The target was a Cyanovirin-N domain-containing protein from Hypoxylaceae.

Target sequence: MRLDIFILSPLATVLNASAIPRDISFANDSLVKAEDESYDCQGSIMCATVHVQACDIAVNSKLIRDDEPNYGSIGSGTPHRGACHGIGSDFGCAILIEGHPGCVRSGNDMWWDYQEIRHSGCHHCGHKYWRDGCATTIDYEPECDRIQ

Starting nanobody, numbered sequentially along the chain: QVQLQESGGGLVQAGGSLRLSCAASGRTSDIIVNGWFRKAPGKEREFVAAIIRSNGIAYYADSVKGRFAFSRDNAKNTVYLQMNSLKPEDTAVYYCVAEARVVNGNGPRRYYMYWGQGTQVTVSS

Predicted structure:
């Protein structure tokens, strides 16, 4: 029917990347993010029930912290998808790599991704989009025991 | 294609009770979580309560736990928020929300969030 501003606004708001042109950042700050890196604090509405402490445990105690590309999306051929920490058997907080099969990440990079997600203003769940179609995801995970 | 219609808001004295209703229509079988959020003037929208459709377990924000109760009537595709012991701090527009998740093995998770129009709750001293 109508493809008015209302339809485009939600998609543009959710999917827009927060990129800083490299030339502008050089004048005041040498820290320039890649053009396709961005953050949001989206996730399941169950994320309001996920305390940051559970996510901290998943990230700080369960990630394999080295520089090897141990993590990746489904189909990437990596041994792991991420890490998860739960309270009981029903749910937990997961850190995951999501995206196309080329999305591969080290545990050390995921640890930094988590810090960046928190510094971007996310109190519960969120994403860092670090390459076209790739993300590090913090989310409520109902099948926490299946995350390897 | 889920549409949500809230009702049951109004003016109530502190200590009183209200029951909010949210009727869902459309593709309601895709909903995996129902929730309530609220927005007070000058504050960010905040989580109030949610219920997992598959097992009926409800979760509450700390500020409302013990005072609010989430329930549902599957035959009517309707969820309710019973609000007891209301405080002036509970004054807000209350929104019903429904979450459908598209499971995608390769891409980032997608959440289809459907929001009602909101219903005003005003708690006077």
């Amino acid at each position: 029917m109508r493809l008015d501003i209302f339809i485009l606004s939600p998609l543009a708001t959710v999917l827009n990347a927060s990129a800083i042109p490299r030339d502008i950042s050089f004048a005041n700050d040498s820290l320039v993010k890649a053009e396709d890196e961005s953050y949001d604090c989206q996730g399941s509405i169950m994320c309001a029930t996920v305390h940051v402490q559970a996510c901290d445990i998943a990230v700080n105690s369960k990630l394999i912290r080295d520089d090897e590309p141990n993590y990746g999306s489904i189909g990437s051929g990596t041994p792991h998808r991420g890490a998860c920490h739960g309270i009981g058997s029903d749910f937990g907080c997961a850190i995951l790599i999501e995206g196309h099969p080329g999305c591969v990440r080290s545990g050390n990079d995921m640890w930094w991704d988590y810090q960046e997600i928190r510094h971007s203003g996310c109190h519960h769940c969120g994403h860092k989009y670090w390459r076209d179609g790739c993300a590090t995801t913090i989310d409520y995970e109902p099948e926490c025991d299946r995350i390897q | 294609q889920v549409q949500l219609q809230e009702s049951g808001g109004g003016l109530v004295q502190a200590g009183g009770s209200l029951r909010l209703s949210c009727a869902a229509s459309g593709r309601t079988s895709d909903i995996i979580v129902n929730g309530w959020f609220r927005k007070a003037p000058g504050k960010e929208r905040e989580f109030v309560a949610a219920i997992i459709r598959s097992n009926g377990i409800a979760y509450y924000a700390d500020s409302v736990k013990g005072r609010f109760a989430f329930s549902r009537d599957n035959a009517k595709n309707t969820v309710y928020l019973q609000m007891n012991s209301l405080k002036p701090e509970d004054t807000a527009v209350y929104y019903c929300v429904a979450e459908a998740r598209v499971v995608n093995g390769n891409g980032p998770r997608r959440y289809y969030m459907y929001w009602g129009q909101g219903t005003q709750v005003t708690v006077s001293s």

All structures and binding outcomes described here came from computation, and none was measured.

The first design carried M113K in the binder's CDR3, where Met113 had rested against the target's Ile45. It was predicted to bind more tightly and became the incumbent. Lys113 kept the Ile45 contact and added a hydrogen bond to the backbone of target Gly43. Elsewhere, binder Pro108 met target Glu98, and binder Arg109 lost its salt bridge to target Asp139. Lysine probably suited the site because its hydrocarbon stem could cover the isoleucine while its amine reached a backbone carbonyl.

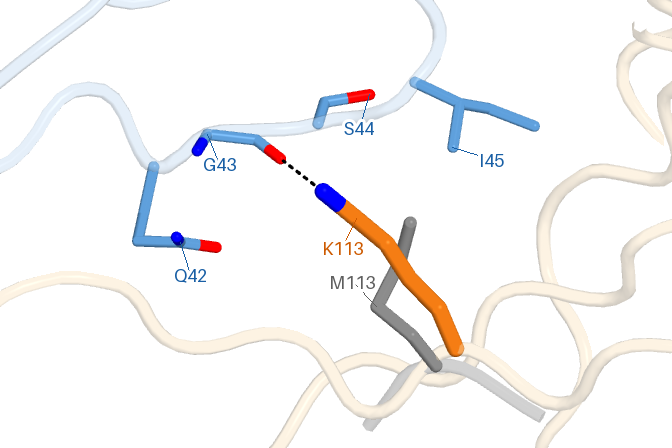
M113K beside target Gln42, Gly43, Ser44 and Ile45, with the old side chain in gray, the new one in orange and target residues in blue. Each close-up shows one of several predicted models, with close polar atoms joined by dashes; some don't hold up in repeat predictions, and the text doesn't count them.

The next design combined V33T in CDR1 with P108V in CDR3. Val33 had touched the target's Ile45 and Met46, and Pro108 its Glu98. Computed binding went up, and both mutations were carried forward. Thr33 and Val108 had the same partners as their predecessors, so the contacts did not explain the gain, and neither mutation could be credited alone.

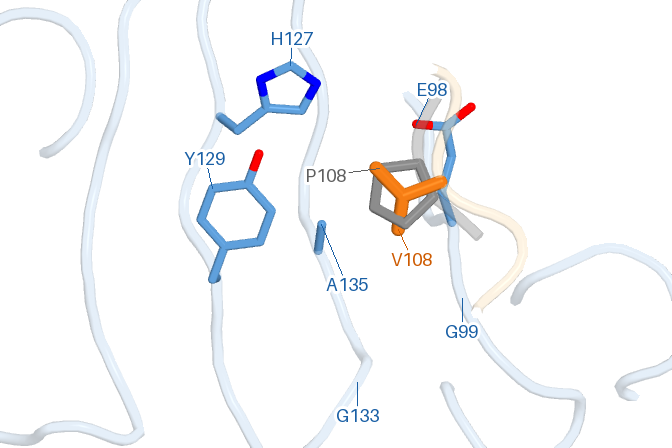
P108V with target Glu98, Gly99, Tyr129 and Ala135 nearby.

Y111L replaced a CDR3 tyrosine that lay against target Gly43, Ser44 and Asp139 and hydrogen-bonded to that aspartate. The design ranked lower than the incumbent and was set aside. Leu111 found no lasting partner, and the binder shifted. Binder Phe47 left target Thr49, while binder Val108 lost its contact with target Glu98 and Arg109 its salt bridge there. Lacking both ring and hydroxyl, leucine probably could not hold the loop against this polar patch.

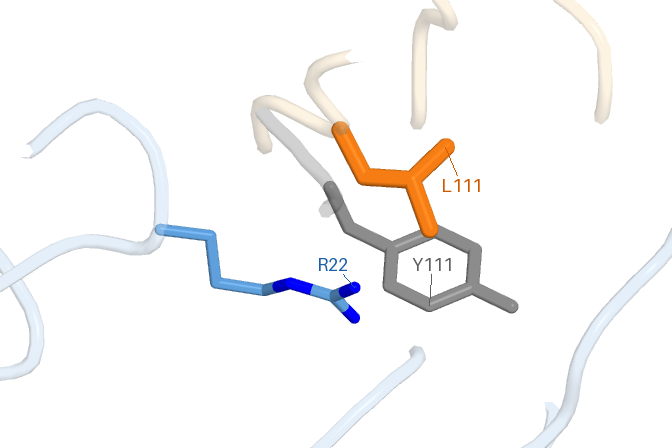
Y111L with target Arg22, the earlier binder superimposed on the new pose.

Y111E put an acid in place of the same tyrosine, beside target Gly43, Ser44 and Asp139. This design was predicted to bind far more weakly than the incumbent. The pose moved, and Glu111 sat close to Asp139. Repulsion between the carboxylates likely added to the cost of losing the ring.

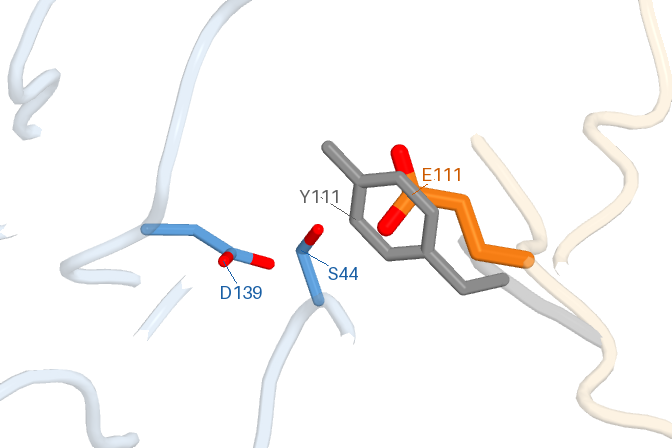
Y111E near target Ser44 and Asp139, the earlier binder overlaid on the new pose.

Y111T exchanged the tyrosine, with its hydrogen bond to target Asp139, for a short residue that also bore a hydroxyl. It underperformed in silico by a wide margin, and Tyr111 stayed. In the altered pose, Thr111 only grazed target Ser25, and binder Val108 slid from target Glu98 to Gly99. A hydroxyl was apparently of little use without the reach and flat surface of the ring.

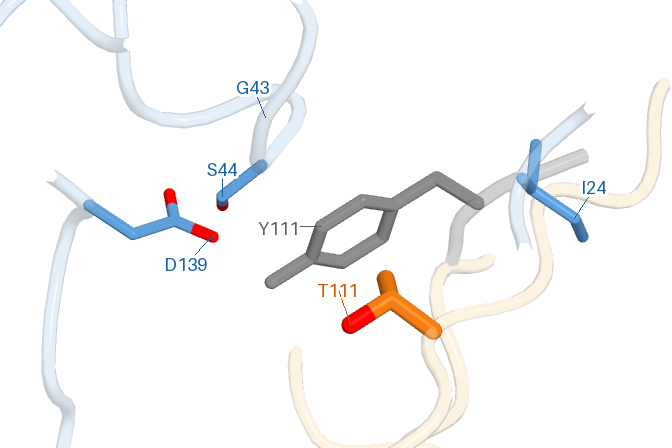
Y111T shown with target Ile24, Gly43, Ser44 and Asp139.

K113V changed the lysine that touched target Ile45 and bonded to the Gly43 backbone. Computed binding went down, so the lysine was retained. Val113 still met Ile45, but the hydrogen bond was gone and the binder settled differently. Its Ile52 moved from target Met46 to Pro142, its Ala50 took up Met46, its Arg101 paired with target Glu141, and its Phe47 left target Ala48. Both methionine and valine had now trailed lysine, suggesting that the position rewarded a polar tip as well as nonpolar contact.

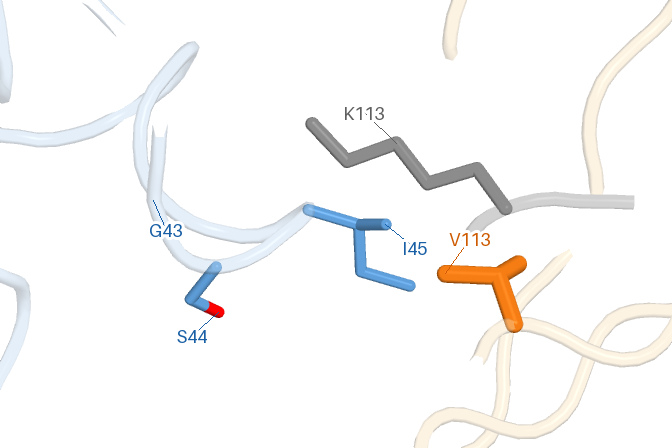
K113V next to target Gly43, Ser44 and Ile45.

R109Q removed the charge from a CDR3 arginine that formed salt bridges with target Glu98 and Glu141 while lying near the target's positive Arg81. The design ranked higher and became the incumbent. Gln109 made no persistent contact, but other binder arginines engaged: Arg101 paired with target Glu141 and leaned on Pro142, and Arg110 met target Leu96. Binder Tyr111 gave up its contact with target Gly43 and its hydrogen bond to Asp139. The gain may have come from less crowding of positive charge near Arg81, letting the remaining arginines fit the acidic patch better.

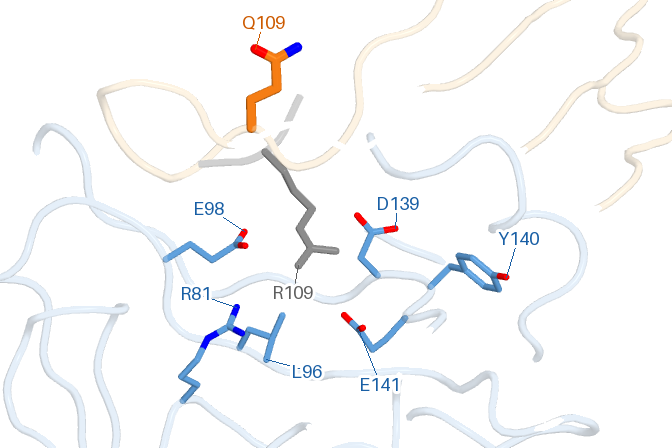
R109Q among target Arg81, Leu96, Glu98, Asp139 and Glu141.

T33F and Y111N were then made together. Thr33 had touched target Ile45 and Met46, while Tyr111 now lay against target Ser44 and Asp139 and hydrogen-bonded to the Tyr140 backbone. The result was expected to be a much weaker binder, and neither mutation was kept. Phe33 retained the old partners and also reached target Tyr140 and Pro142, but Asn111 held nothing steadily. The pose changed, parting binder Val108 from target Ala135 and binder Arg110 from target Leu96 and Glu98. Earlier designs made the missing tyrosine a plausible cause, although the bulk of Phe33 could also have contributed.

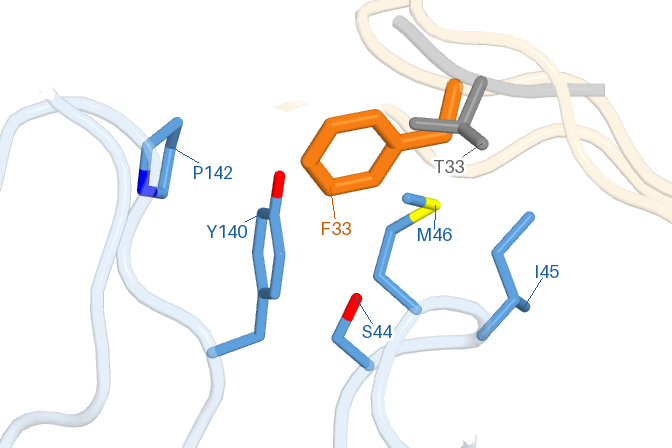
T33F with target Ile45, Met46, Tyr140 and Pro142.

Y111L was tried again, this time on the incumbent carrying Gln109, where the tyrosine engaged target Ser44, Asp139 and the Tyr140 backbone. Computed binding fell sharply, and the mutation was dropped. Leu111 merely brushed target Pro142, the binder moved, and its Val108 and Arg110 lost the same contacts as in the double mutant. Replacing the tyrosine was thus enough to cause those losses, which supported a role in bracing the surrounding loop.

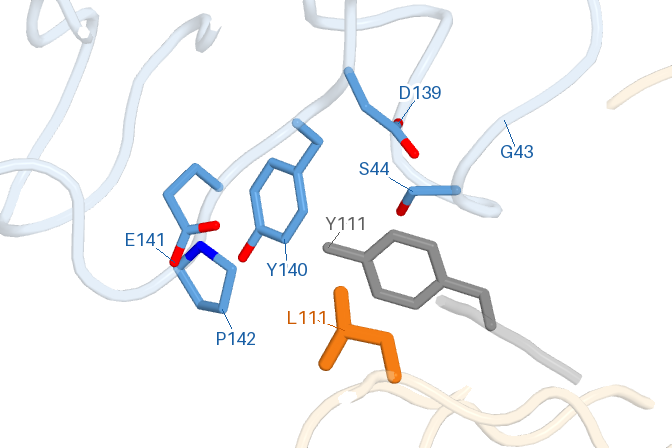
Y111L shown with target Ser44, Asp139, Tyr140 and Pro142.

G105P altered a CDR3 glycine that had no stable contact with the target. The design outperformed the incumbent in silico and replaced it. Pro105 rested against target Ile74. The ring probably helped by supplying nonpolar surface, and it may also have stiffened the loop in a suitable shape.

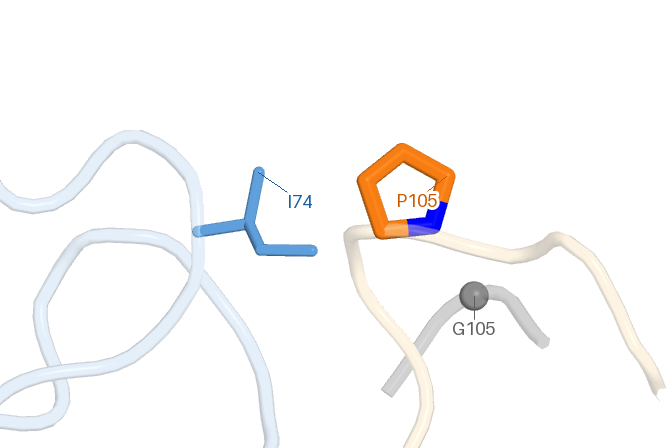
G105P beside target Ile74, the earlier binder superimposed on the new pose.

R101P placed a proline earlier in CDR3, where Arg101 had formed salt bridges with target Glu141 and Glu143 and lain against Pro142. This design was predicted to bind more weakly and was not kept. Pro101 had no regular contact with the target. Lost charge pairing was the simplest explanation, though proline's backbone constraint might have mattered too.

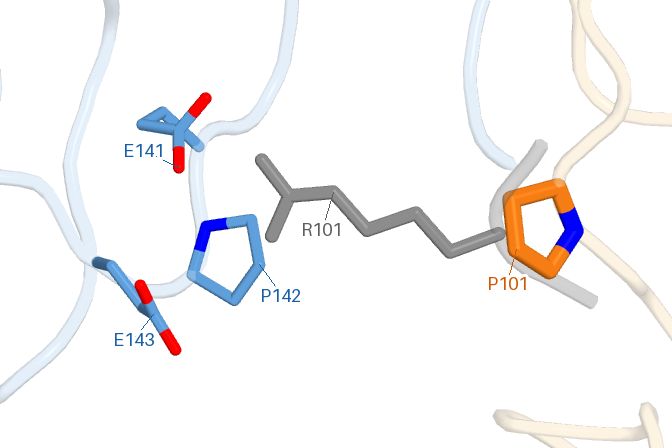
R101P alongside target Glu141, Pro142 and Glu143.

V108P restored the starting residue at a position where valine touched target Glu98 and Ala135. Computed binding was essentially unchanged, and the incumbent kept Val108. Pro108 met both residues and also target Tyr129, so either compact nonpolar side chain seemed acceptable. This hinted that V33T had mattered more in the earlier pair, but the loop had changed since then and the comparison was indirect.

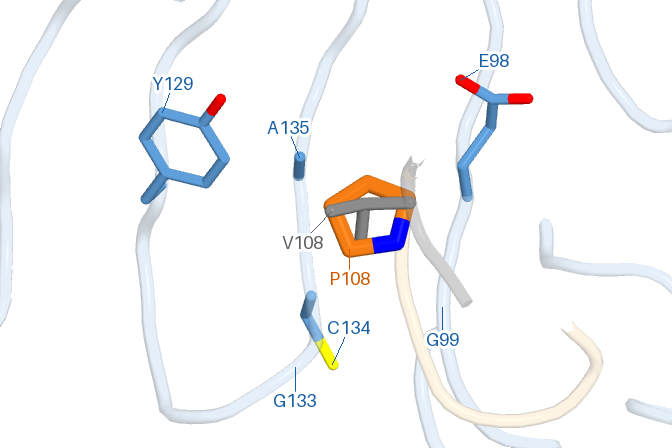
V108P with target Glu98, Tyr129, Cys134 and Ala135.

I52L swapped the CDR2 isoleucine resting on target Met46 for its isomer. The design ranked about level with the incumbent, which stayed in place. Leu52 also contacted Met46, and binder Val108 picked up target Cys134. The flexible methionine could probably accommodate either branching pattern.

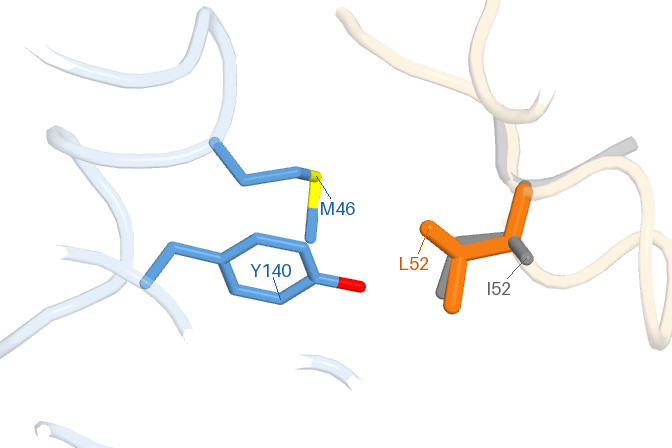
I52L near target Met46 and Tyr140.

T33S removed a methyl group from the threonine that sat against target Ile45 and Met46. The design was expected to be a weaker binder, and Thr33 remained. Ser33 touched the same residues, so a change of partners could not account for the drop. Threonine's methyl may have filled the space beside these nonpolar side chains more snugly, although that would not distinguish it from the original valine.

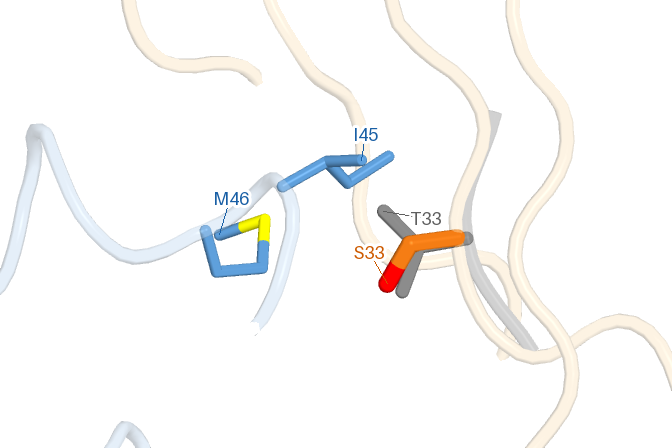
T33S beside target Ile45 and Met46.

E99Y replaced a CDR3 glutamate that fitted against target Ser44 and Ile45, hydrogen-bonding to the serine and to the isoleucine's backbone. The design ranked far lower and was discarded. The binder could not be placed reliably on the target, leaving the contacts of Tyr99 unknown. A carboxylate can accept hydrogen bonds from a hydroxyl and a backbone amide at once, an arrangement that a bulky tyrosine probably could not reproduce.

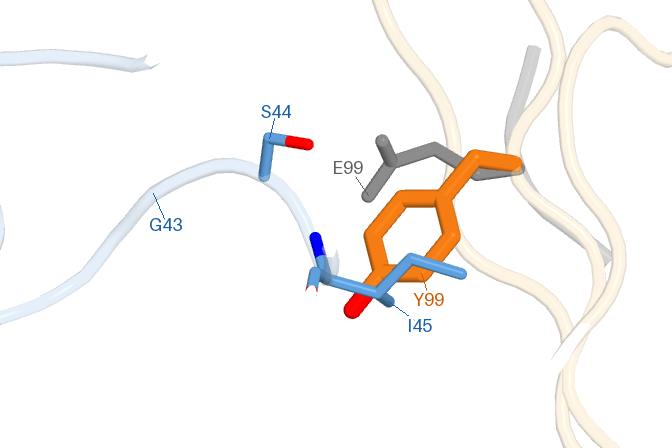
E99Y with target Gly43, Ser44 and Ile45, the variant overlaid on the incumbent's pose.

The best design overall was the incumbent established by G105P, carrying V33T, G105P, P108V, R109Q and M113K. It was predicted to bind far more tightly than the starting nanobody, and its interface was modelled with confidence.

Final sequence: QVQLQESGGGLVQAGGSLRLSCAASGRTSDIITNGWFRKAPGKEREFVAAIIRSNGIAYYADSVKGRFAFSRDNAKNTVYLQMNSLKPEDTAVYYCVAEARVVNPNGVQRYYKYWGQGTQVTVSS

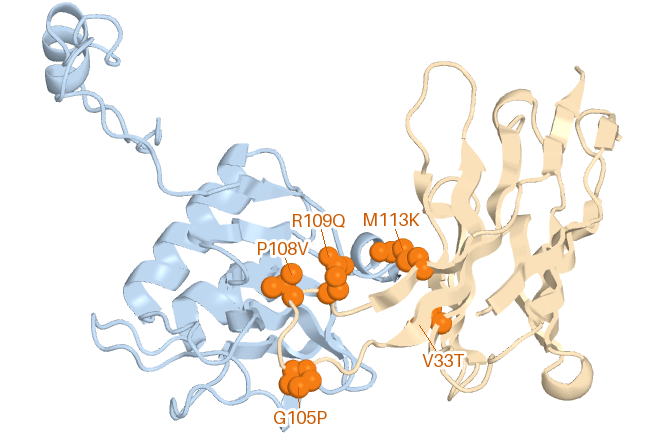
The whole final complex, with the target in pale blue, the binder in pale orange and side chains that differ from the start as orange spheres.

Taken together, the predictions favored a binder that covered the target's nonpolar helical patch and hydrogen-bonded along its edge. Binder Thr33, Phe37, Phe47, Ile52, Tyr59 and Val97 covered target Ile45, Met46, Ala48, Thr49 and the neighboring Phe91. Of these binder positions only 33 and 52 were varied: threonine was preferred to serine at 33, and isoleucine or leucine served at 52. At the edge, by target Gly43 and Ser44, the predictions favored a carboxylate at binder position 99 and a long hydrogen-bond donor, lysine, at 113.

Along the rest of CDR3, they favored tyrosine at 111 over every replacement tried, proline at 105 against target Ile74, and either valine or proline at 108. Positive charge appeared to depend on placement: binder Arg101 paired with target Glu141 and Glu143, and Arg110, which was never varied, with target Glu98, Asp139 and Glu141, while neutral glutamine was preferred at 109. The changes to avoid, by these predictions, were a smaller or acidic residue at 111, tyrosine at 99, proline at 101, valine at 113 and serine at 33.